Interviewer: The target is a STAS/SEC14 domain-containing protein from Hymenobacter.

Target sequence: MMIMENPMLRVQHDAATGLLRVAWRAGQQVQGFRPALEWLMAFSRRKHVTNWLVDMLGVPPLGYPEQNWIAQEWFAAMATTPVQHLALVLPTDMHNYLVATAPVHEPALKPPFALHFFLDAESAFNWLLGEAPHRQQLWQEWQQPPARFSASVLRVL

Starting nanobody, numbered sequentially: QVQLQESGGGLVQAGGSLRLSCAASGTTISDSYMGWYRQAPGKQREWVAGISSDDRTGYADFVKGRFTISRDNAKNTVFLQMNSLKPEDTAVYYCNRREYDDNGITGPWGKGTQVTVSS

Predicted structure:
């Protein structure tokens, strides 16, 4: 179990569950979005991450270039990682939009992982880790005050 | 009916090489995300390598620099070239077409091929 932080991200990793939990810190610029996801993919290969929990509530609005990059590049790139499940925590309007349009996109956008949308981090956390024996310890670890700044996370972003 | 068949496993001494093959039938792999996994006795199945539909590749750290995943779309086959084998590489190796739902991988698994590395 480990918390890593820099000015852009808060990241929790747990080797036993394969968890990578990510939240964006407030006030970030969109320019950091793609490098952050690329770093998280590389981290996932190194640490055998199988479960992503991504809290998008702090992410700046993404324009068409970032949306297109996700659809055209990032889904394919995730096939080069061990990730099996991705839980996204989204603002209510984006959550409802994506849930409502999922059947339209399903045949064309089959990702190399199970993808689910959530309105809150606790629901996402329970979906990923429901039976893990130390799940409550991981939840409580995330609630602690920010840890010391990680040089490794900073170098990537 | 989609089927995957692994082959190329066997007994090899440490430092040796093997080339695993995964032949697909009932589907084409050219547009698929494909992966190699392994499972040692008493351990969970673990990811070894992946290849995207546009031939991007990625590797677990414990095999980095020793293994190479590749694909031949004309033969509808995925390969794993394994060099510098170690006793800890001993496992059943599986290929998989990476499709998932809440219950895990929904795409086909192969039956596996045993790799045994003696010291």
């Amino acid at each position: 179990m480990m918390i890593m932080e820099n000015p852009m991200l808060r990241v929790q990793h747990d080797a036993a569950t394969g968890l990578l939990r990510v939240a964006w810190r407030a006030g970030q610029q969109v320019q950091g979005f793609r490098p952050a996801l690329e770093w998280l993919m590389a981290f996932s290969r190194r640490k055998h991450v199988t479960n992503w929990l991504v809290d998008m509530l702090g992410v700046p609005p993404l324009g068409y270039p970032e949306q297109n990059w996700i659809a055209q590049e990032w889904f394919a790139a995730m096939a080069t990682t061990p990730v099996q499940h991705l839980a996204l925590v989204l603002p209510t309007d984006m959550h409802n939009y994506l849930v409502a349009t999922a059947p339209v996109h399903e045949p064309a956008l089959k990702p190399p992982f199970a993808l689910h949308f959530f309105l809150d981090a606790e629901s996402a956390f329970n979906w990923l880790l429901g039976e893990a024996p130390h799940r409550q310890q991981l939840w409580q670890e995330w609630q602690q005050p920010p840890a010391r700044f990680s040089a490794s996370v900073l170098r990537v972003l | 009916q989609v089927q995957l068949q692994e082959s190329g496993g066997g007994l090899v001494q440490a430092g040796g090489s093997l080339r695993l093959s995964c032949a697909a039938s009932g589907t084409t792999i050219s547009d698929s995300y494909m992966g190699w996994y392994r499972q040692a006795p008493g351990k969970q199945r673990e990811w070894v390598a992946g290849i995207s539909s546009d031939d991007r590749t990625g590797y677990a750290d414990f095999v980095k620099g020793r293994f190479t995943i590749s694909r031949d779309n004309a033969k509808n086959t995925v390969f794993l070239q394994m060099n510098s084998l170690k006793p800890e590489d001993t496992a059943v190796y599986y290929c998989n077409r990476r499709e998932y739902d809440d219950n895990g991988i929904t795409g086909p698994w192969g039956k596996g091929t045993q790799v045994t590395v003696s010291s």

Designer: Every structure and binding outcome here is predicted, and nothing is measured.

Interviewer: True or false: Ser52 to Trp, in the binder's CDR2, would cost it binding.

Designer: True, a large predicted loss. Ser52 rests against the target's helical Ala76, while the Trp variant finds no convincing binding position. The bulky ring probably cannot fit.

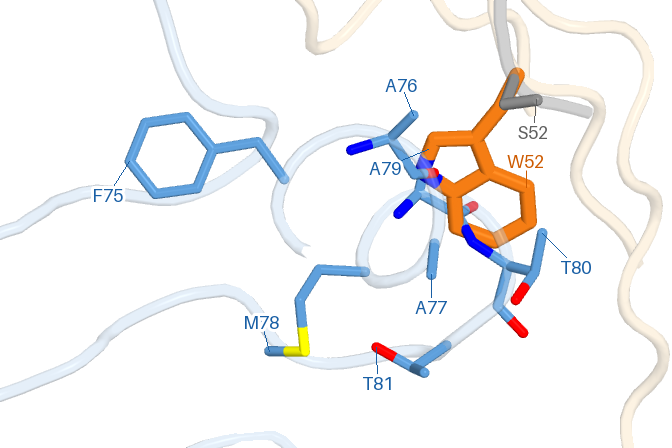
Ser52 to Trp on the reference pose near target Ala76 and Ala79, with the old side chain gray, the new orange and the target blue. Here and below, any dashes link polar atoms that lie close in one sampled model; the text follows the consensus of the predictions, so the two can differ.

Interviewer: Give me a call on Ser52 to Asn: keep, cut or indifferent?

Designer: Cut; predicted binding falls sharply, again without a reliable placement. Asn is polar like Ser but larger, suggesting that space beside target Ala76 is tight.

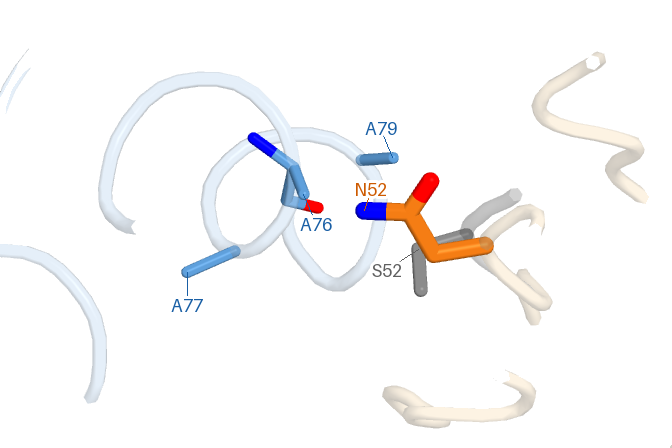
Ser52 to Asn on the reference pose, near target Ala76, Ala77 and Ala79.

Interviewer: Is Ser52 to Val with Arg56 to Pro likely to gain or lose affinity?

Designer: Likely to lose a great deal; no dependable complex emerges. Branched Val may crowd target Ala76, while Pro cannot make Arg56's salt bridge to target Glu73. Either could be responsible.

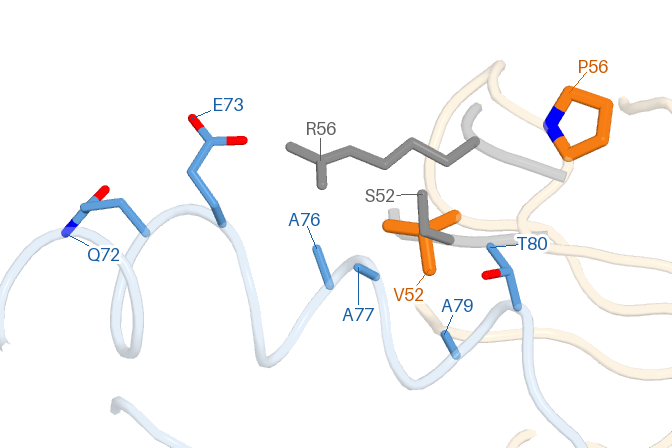
Ser52 to Val and Arg56 to Pro on the reference pose, near target Glu73 and Ala76.

Interviewer: How does Arg98 to Lys, in CDR3, change affinity?

Designer: It probably raises it, and this becomes the reference. Arg hydrogen-bonds to the target backbone at Ala79, Thr81 and Val83. Lys keeps the Thr81 bond and the packing against Ala79 and Pro112. Its smaller charged tip may fit better, though the contacts alone don't explain the gain.

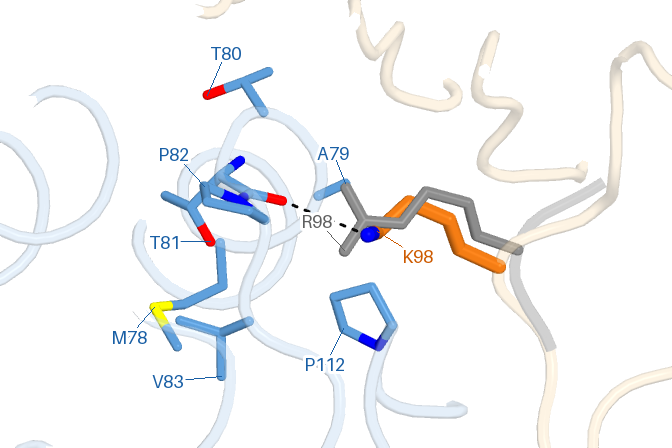
Arg98 to Lys beside target Ala79, Thr81, Val83 and Pro112.

Interviewer: Is Ser52 to Ala with Asp54 to Asn harmful or helpful?

Designer: Helpful, as modelled, and both join Lys98 in the reference. Ala52 still sits against target Ala76, a small nonpolar match, while position 54 only grazes it before and after. Binder Arg56 leaves target Glu73 and Ala76 for a salt bridge with Glu38 and contact with Ala77, despite nearing positively charged Arg45. Neither mutation can claim the credit alone.

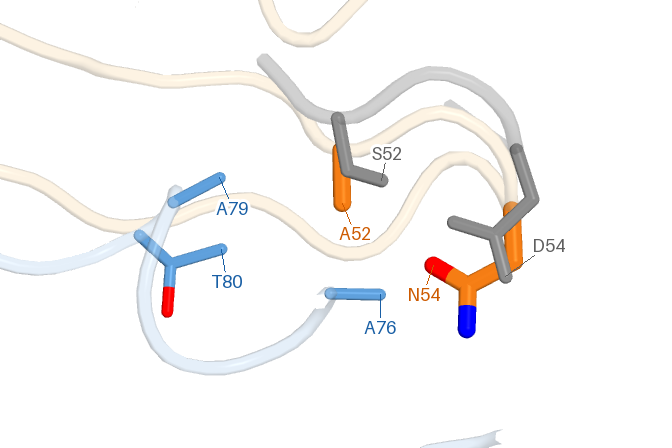
Ser52 to Ala and Asp54 to Asn near target Ala76, Ala79 and Thr80.

Interviewer: True or false: Asp102 to Glu, in CDR3, would weaken binding.

Designer: False; predicted binding holds, and the reference stays. Asp102 hydrogen-bonds to target His116 and, through backbone, His85, and packs against His116 and Trp127. The longer Glu merely brushes His116. Binder Glu99 gains contact with target Lys110, which might compensate.

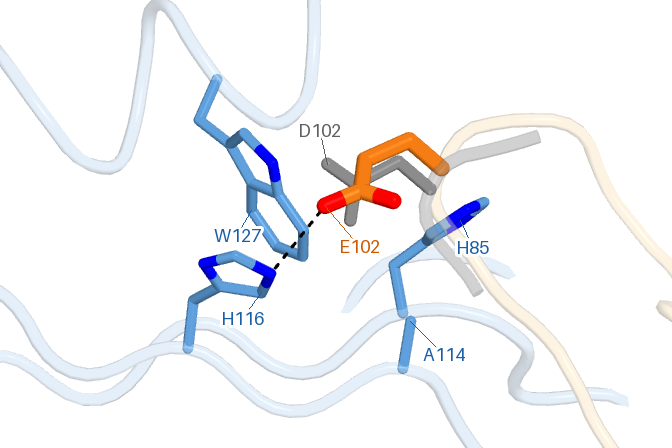
Asp102 to Glu near target His85, His116 and Trp127.

Interviewer: Keep or cut Tyr100 to Thr, in the same loop?

Designer: Cut; computed binding worsens. Tyr lies against target Gln84, Phe113 and Ala114. Thr still touches Phe113 and Ala114 and hydrogen-bonds to their backbone, but loses Gln84. Those bonds apparently cannot replace the ring's broad surface.

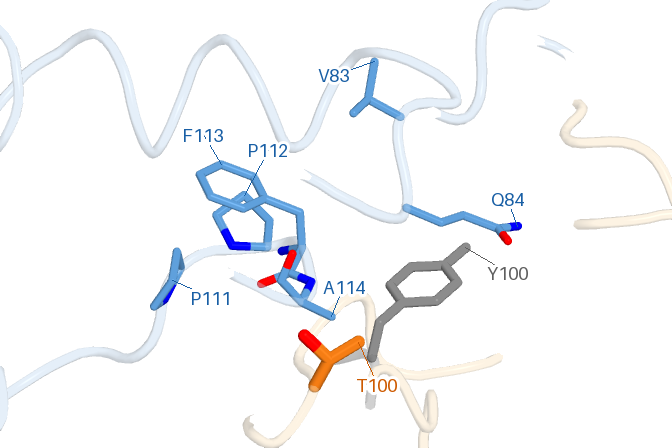
Tyr100 to Thr beside target Gln84, Phe113 and Ala114.

Interviewer: Assess Gly58 to Trp with Tyr59 to Ser, in CDR2: affinity gained or lost?

Designer: Likely lost, heavily, with no credible binding position. Both original residues skim target Arg45 and Thr80. Trp may need room that Gly leaves free, but removing the Tyr ring could also matter.

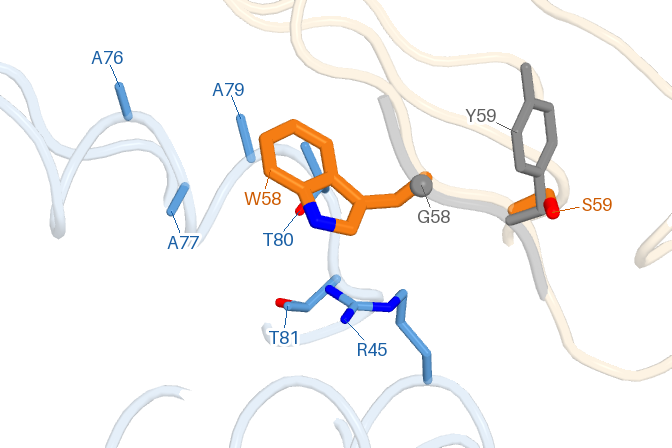
Gly58 to Trp and Tyr59 to Ser on the reference pose, near target Arg45 and Thr80.

Interviewer: What does Gly58 to Ser with Tyr100 to Asn do to affinity?

Designer: It probably lowers it greatly; the binder has no settled placement. Ser adds a side chain near target Thr80, and Asn removes the ring lying against Gln84, Phe113 and Ala114. I can't separate their effects.

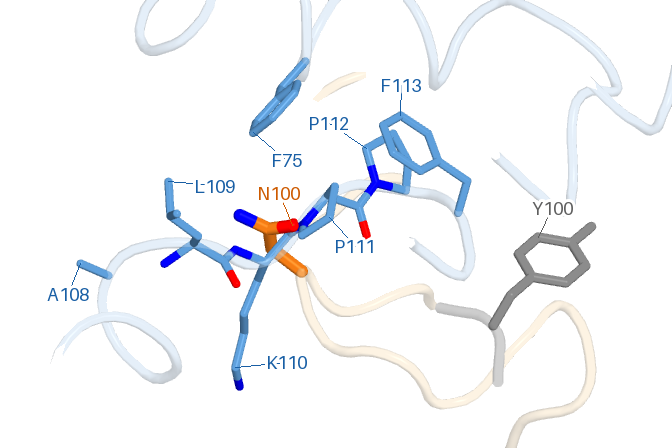
Tyr100 to Asn on the reference pose, near target Pro111, Pro112 and Phe113.

Interviewer: Is Gly50 to Ser with Tyr100 to Ile helpful or harmful?

Designer: Very harmful in the prediction, which yields no trustworthy complex. Gly50, in CDR2, lightly touches target Ala79 and Thr80, where Ser may crowd. Ile is hydrophobic but lacks Tyr's flat face. Either change might be the cause.

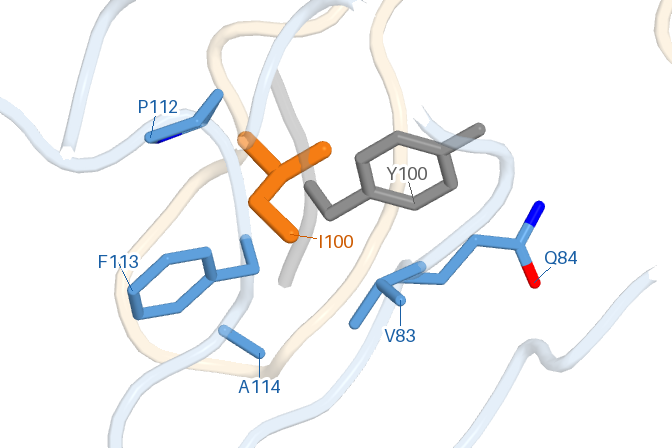
Tyr100 to Ile beside target Gln84, Phe113 and Ala114.

Interviewer: True or false: Asp101 to Glu, in CDR3, would cost binding.

Designer: False; binding is expected to hold, so the reference is unchanged. Asp101's backbone hydrogen bond with target His85 gives way to glancing contacts with His85, Lys110 and Ala114. That bond seems dispensable.

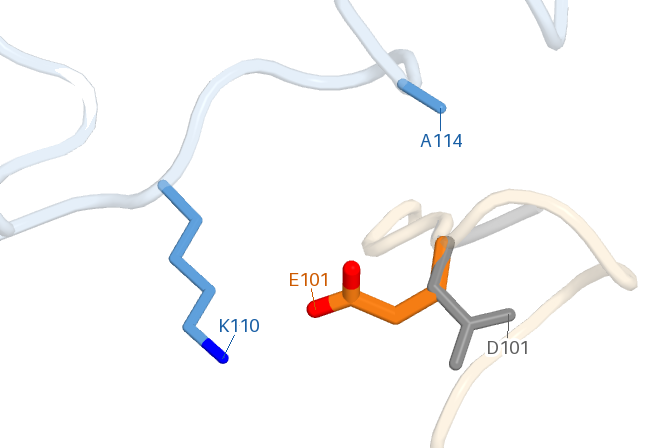
Asp101 to Glu near target Lys110 and Ala114.

Interviewer: Your call on Asp102 to Val?

Designer: Indifferent; predicted binding is flat, and Asp stays. Val keeps no lasting contact with target His85, His116 or Trp127, while binder Tyr100 picks up Pro112. As with Glu, Asp102's contacts appear optional.

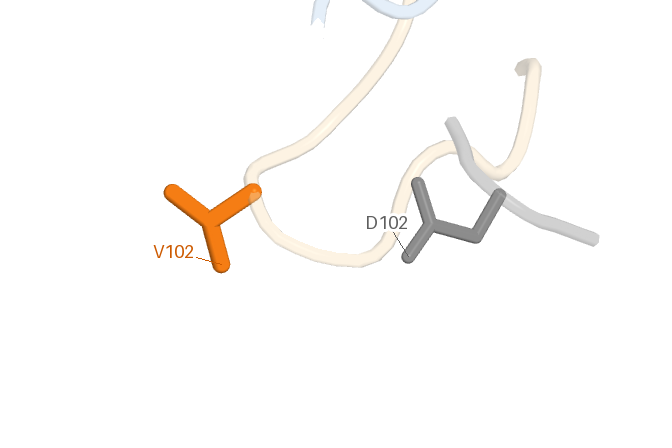
Asp102 to Val, with the earlier binder laid onto the new pose and no target residue close enough to draw.

Interviewer: Would Gly58 to Gln with Tyr59 to Trp gain or lose affinity?

Designer: Likely lose a lot. Light contact with target Arg45 and Thr80 gives way to an uncertain placement. Position 59 stays aromatic this time, which casts suspicion on 58, but both residues grow.

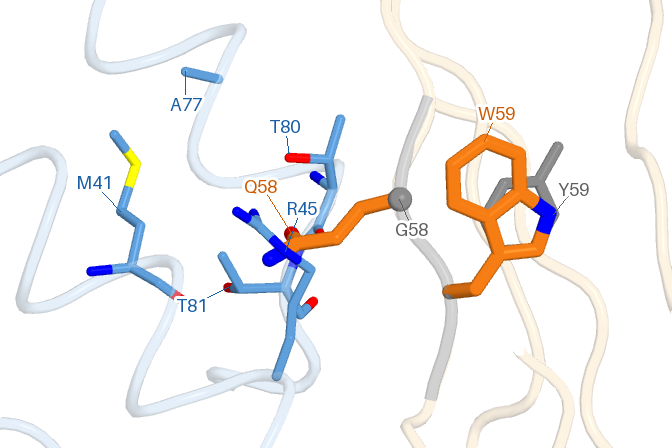
Gly58 to Gln and Tyr59 to Trp on the reference pose, near target Met41, Arg45 and Thr80.

Interviewer: How does Tyr33 to Ala, in CDR1, affect affinity?

Designer: It probably leaves it unchanged, and the reference keeps Tyr. The ring packs against target Ala76, Ala79 and Pro112, whereas Ala only grazes the last two. Binder Lys98 also loses backbone hydrogen bonds it makes to target Val83 and Pro112 in the reference. The contacts don't explain this tolerance.

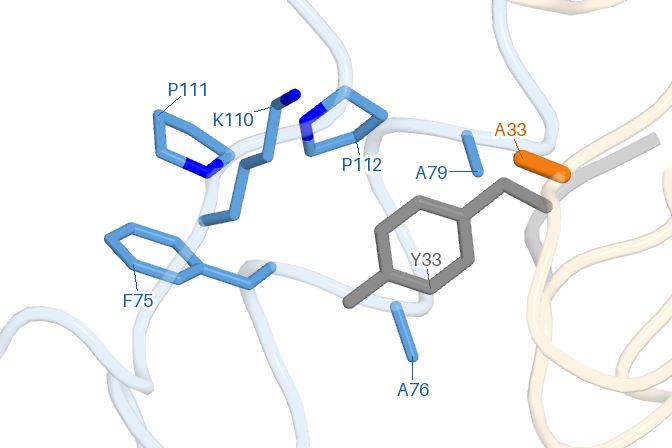
Tyr33 to Ala near target Ala76, Ala79 and Pro112.

Interviewer: Is Gly58 to Leu harmful or helpful?

Designer: Strongly harmful, as computed, with no convincing complex. Here a change at 58 suffices by itself. Gly may allow a close approach to target Arg45 and Thr80, or a backbone shape that other residues resist.

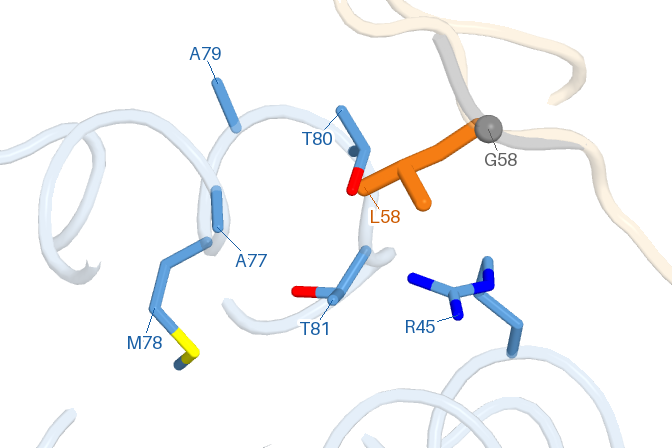
Gly58 to Leu on the reference pose, near target Arg45 and Thr80.

Interviewer: Which design comes out best overall?

Designer: The one combining Ser52 to Ala, Asp54 to Asn and Arg98 to Lys. It is predicted to bind far better than the start, with moderate confidence in its interface.

Final sequence: QVQLQESGGGLVQAGGSLRLSCAASGTTISDSYMGWYRQAPGKQREWVAGIASNDRTGYADFVKGRFTISRDNAKNTVFLQMNSLKPEDTAVYYCNRKEYDDNGITGPWGKGTQVTVSS

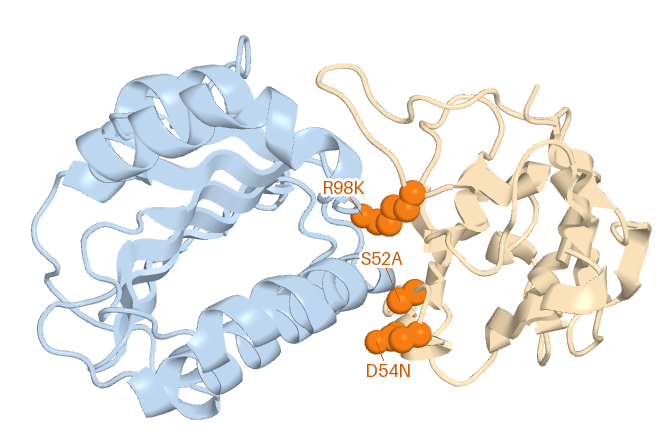
The final complex, with the target pale blue, the binder pale orange and the mutated side chains as orange spheres.

Interviewer: What does this target want from a binder?

Designer: The predictions favor small residues facing the target helix around Ala76 to Thr80: Ala or Ser at binder position 52, and Gly at 58. Gly50 is best left alone, though it is never changed singly. They prefer Lys at 98, reaching the target backbone around Thr81, and Tyr at 100 against Gln84, Phe113 and Ala114.

Binder Arg56 pairs with target Glu38, and framework Trp47 and Asp61 touch target Thr80 to Pro82 and Arg46 respectively, but their individual worth is untested. Positions 33, 101 and 102 tolerate the substitutions tried. The changes predicted to be worth avoiding are added bulk at 52 or 58 and loss of the ring at 100.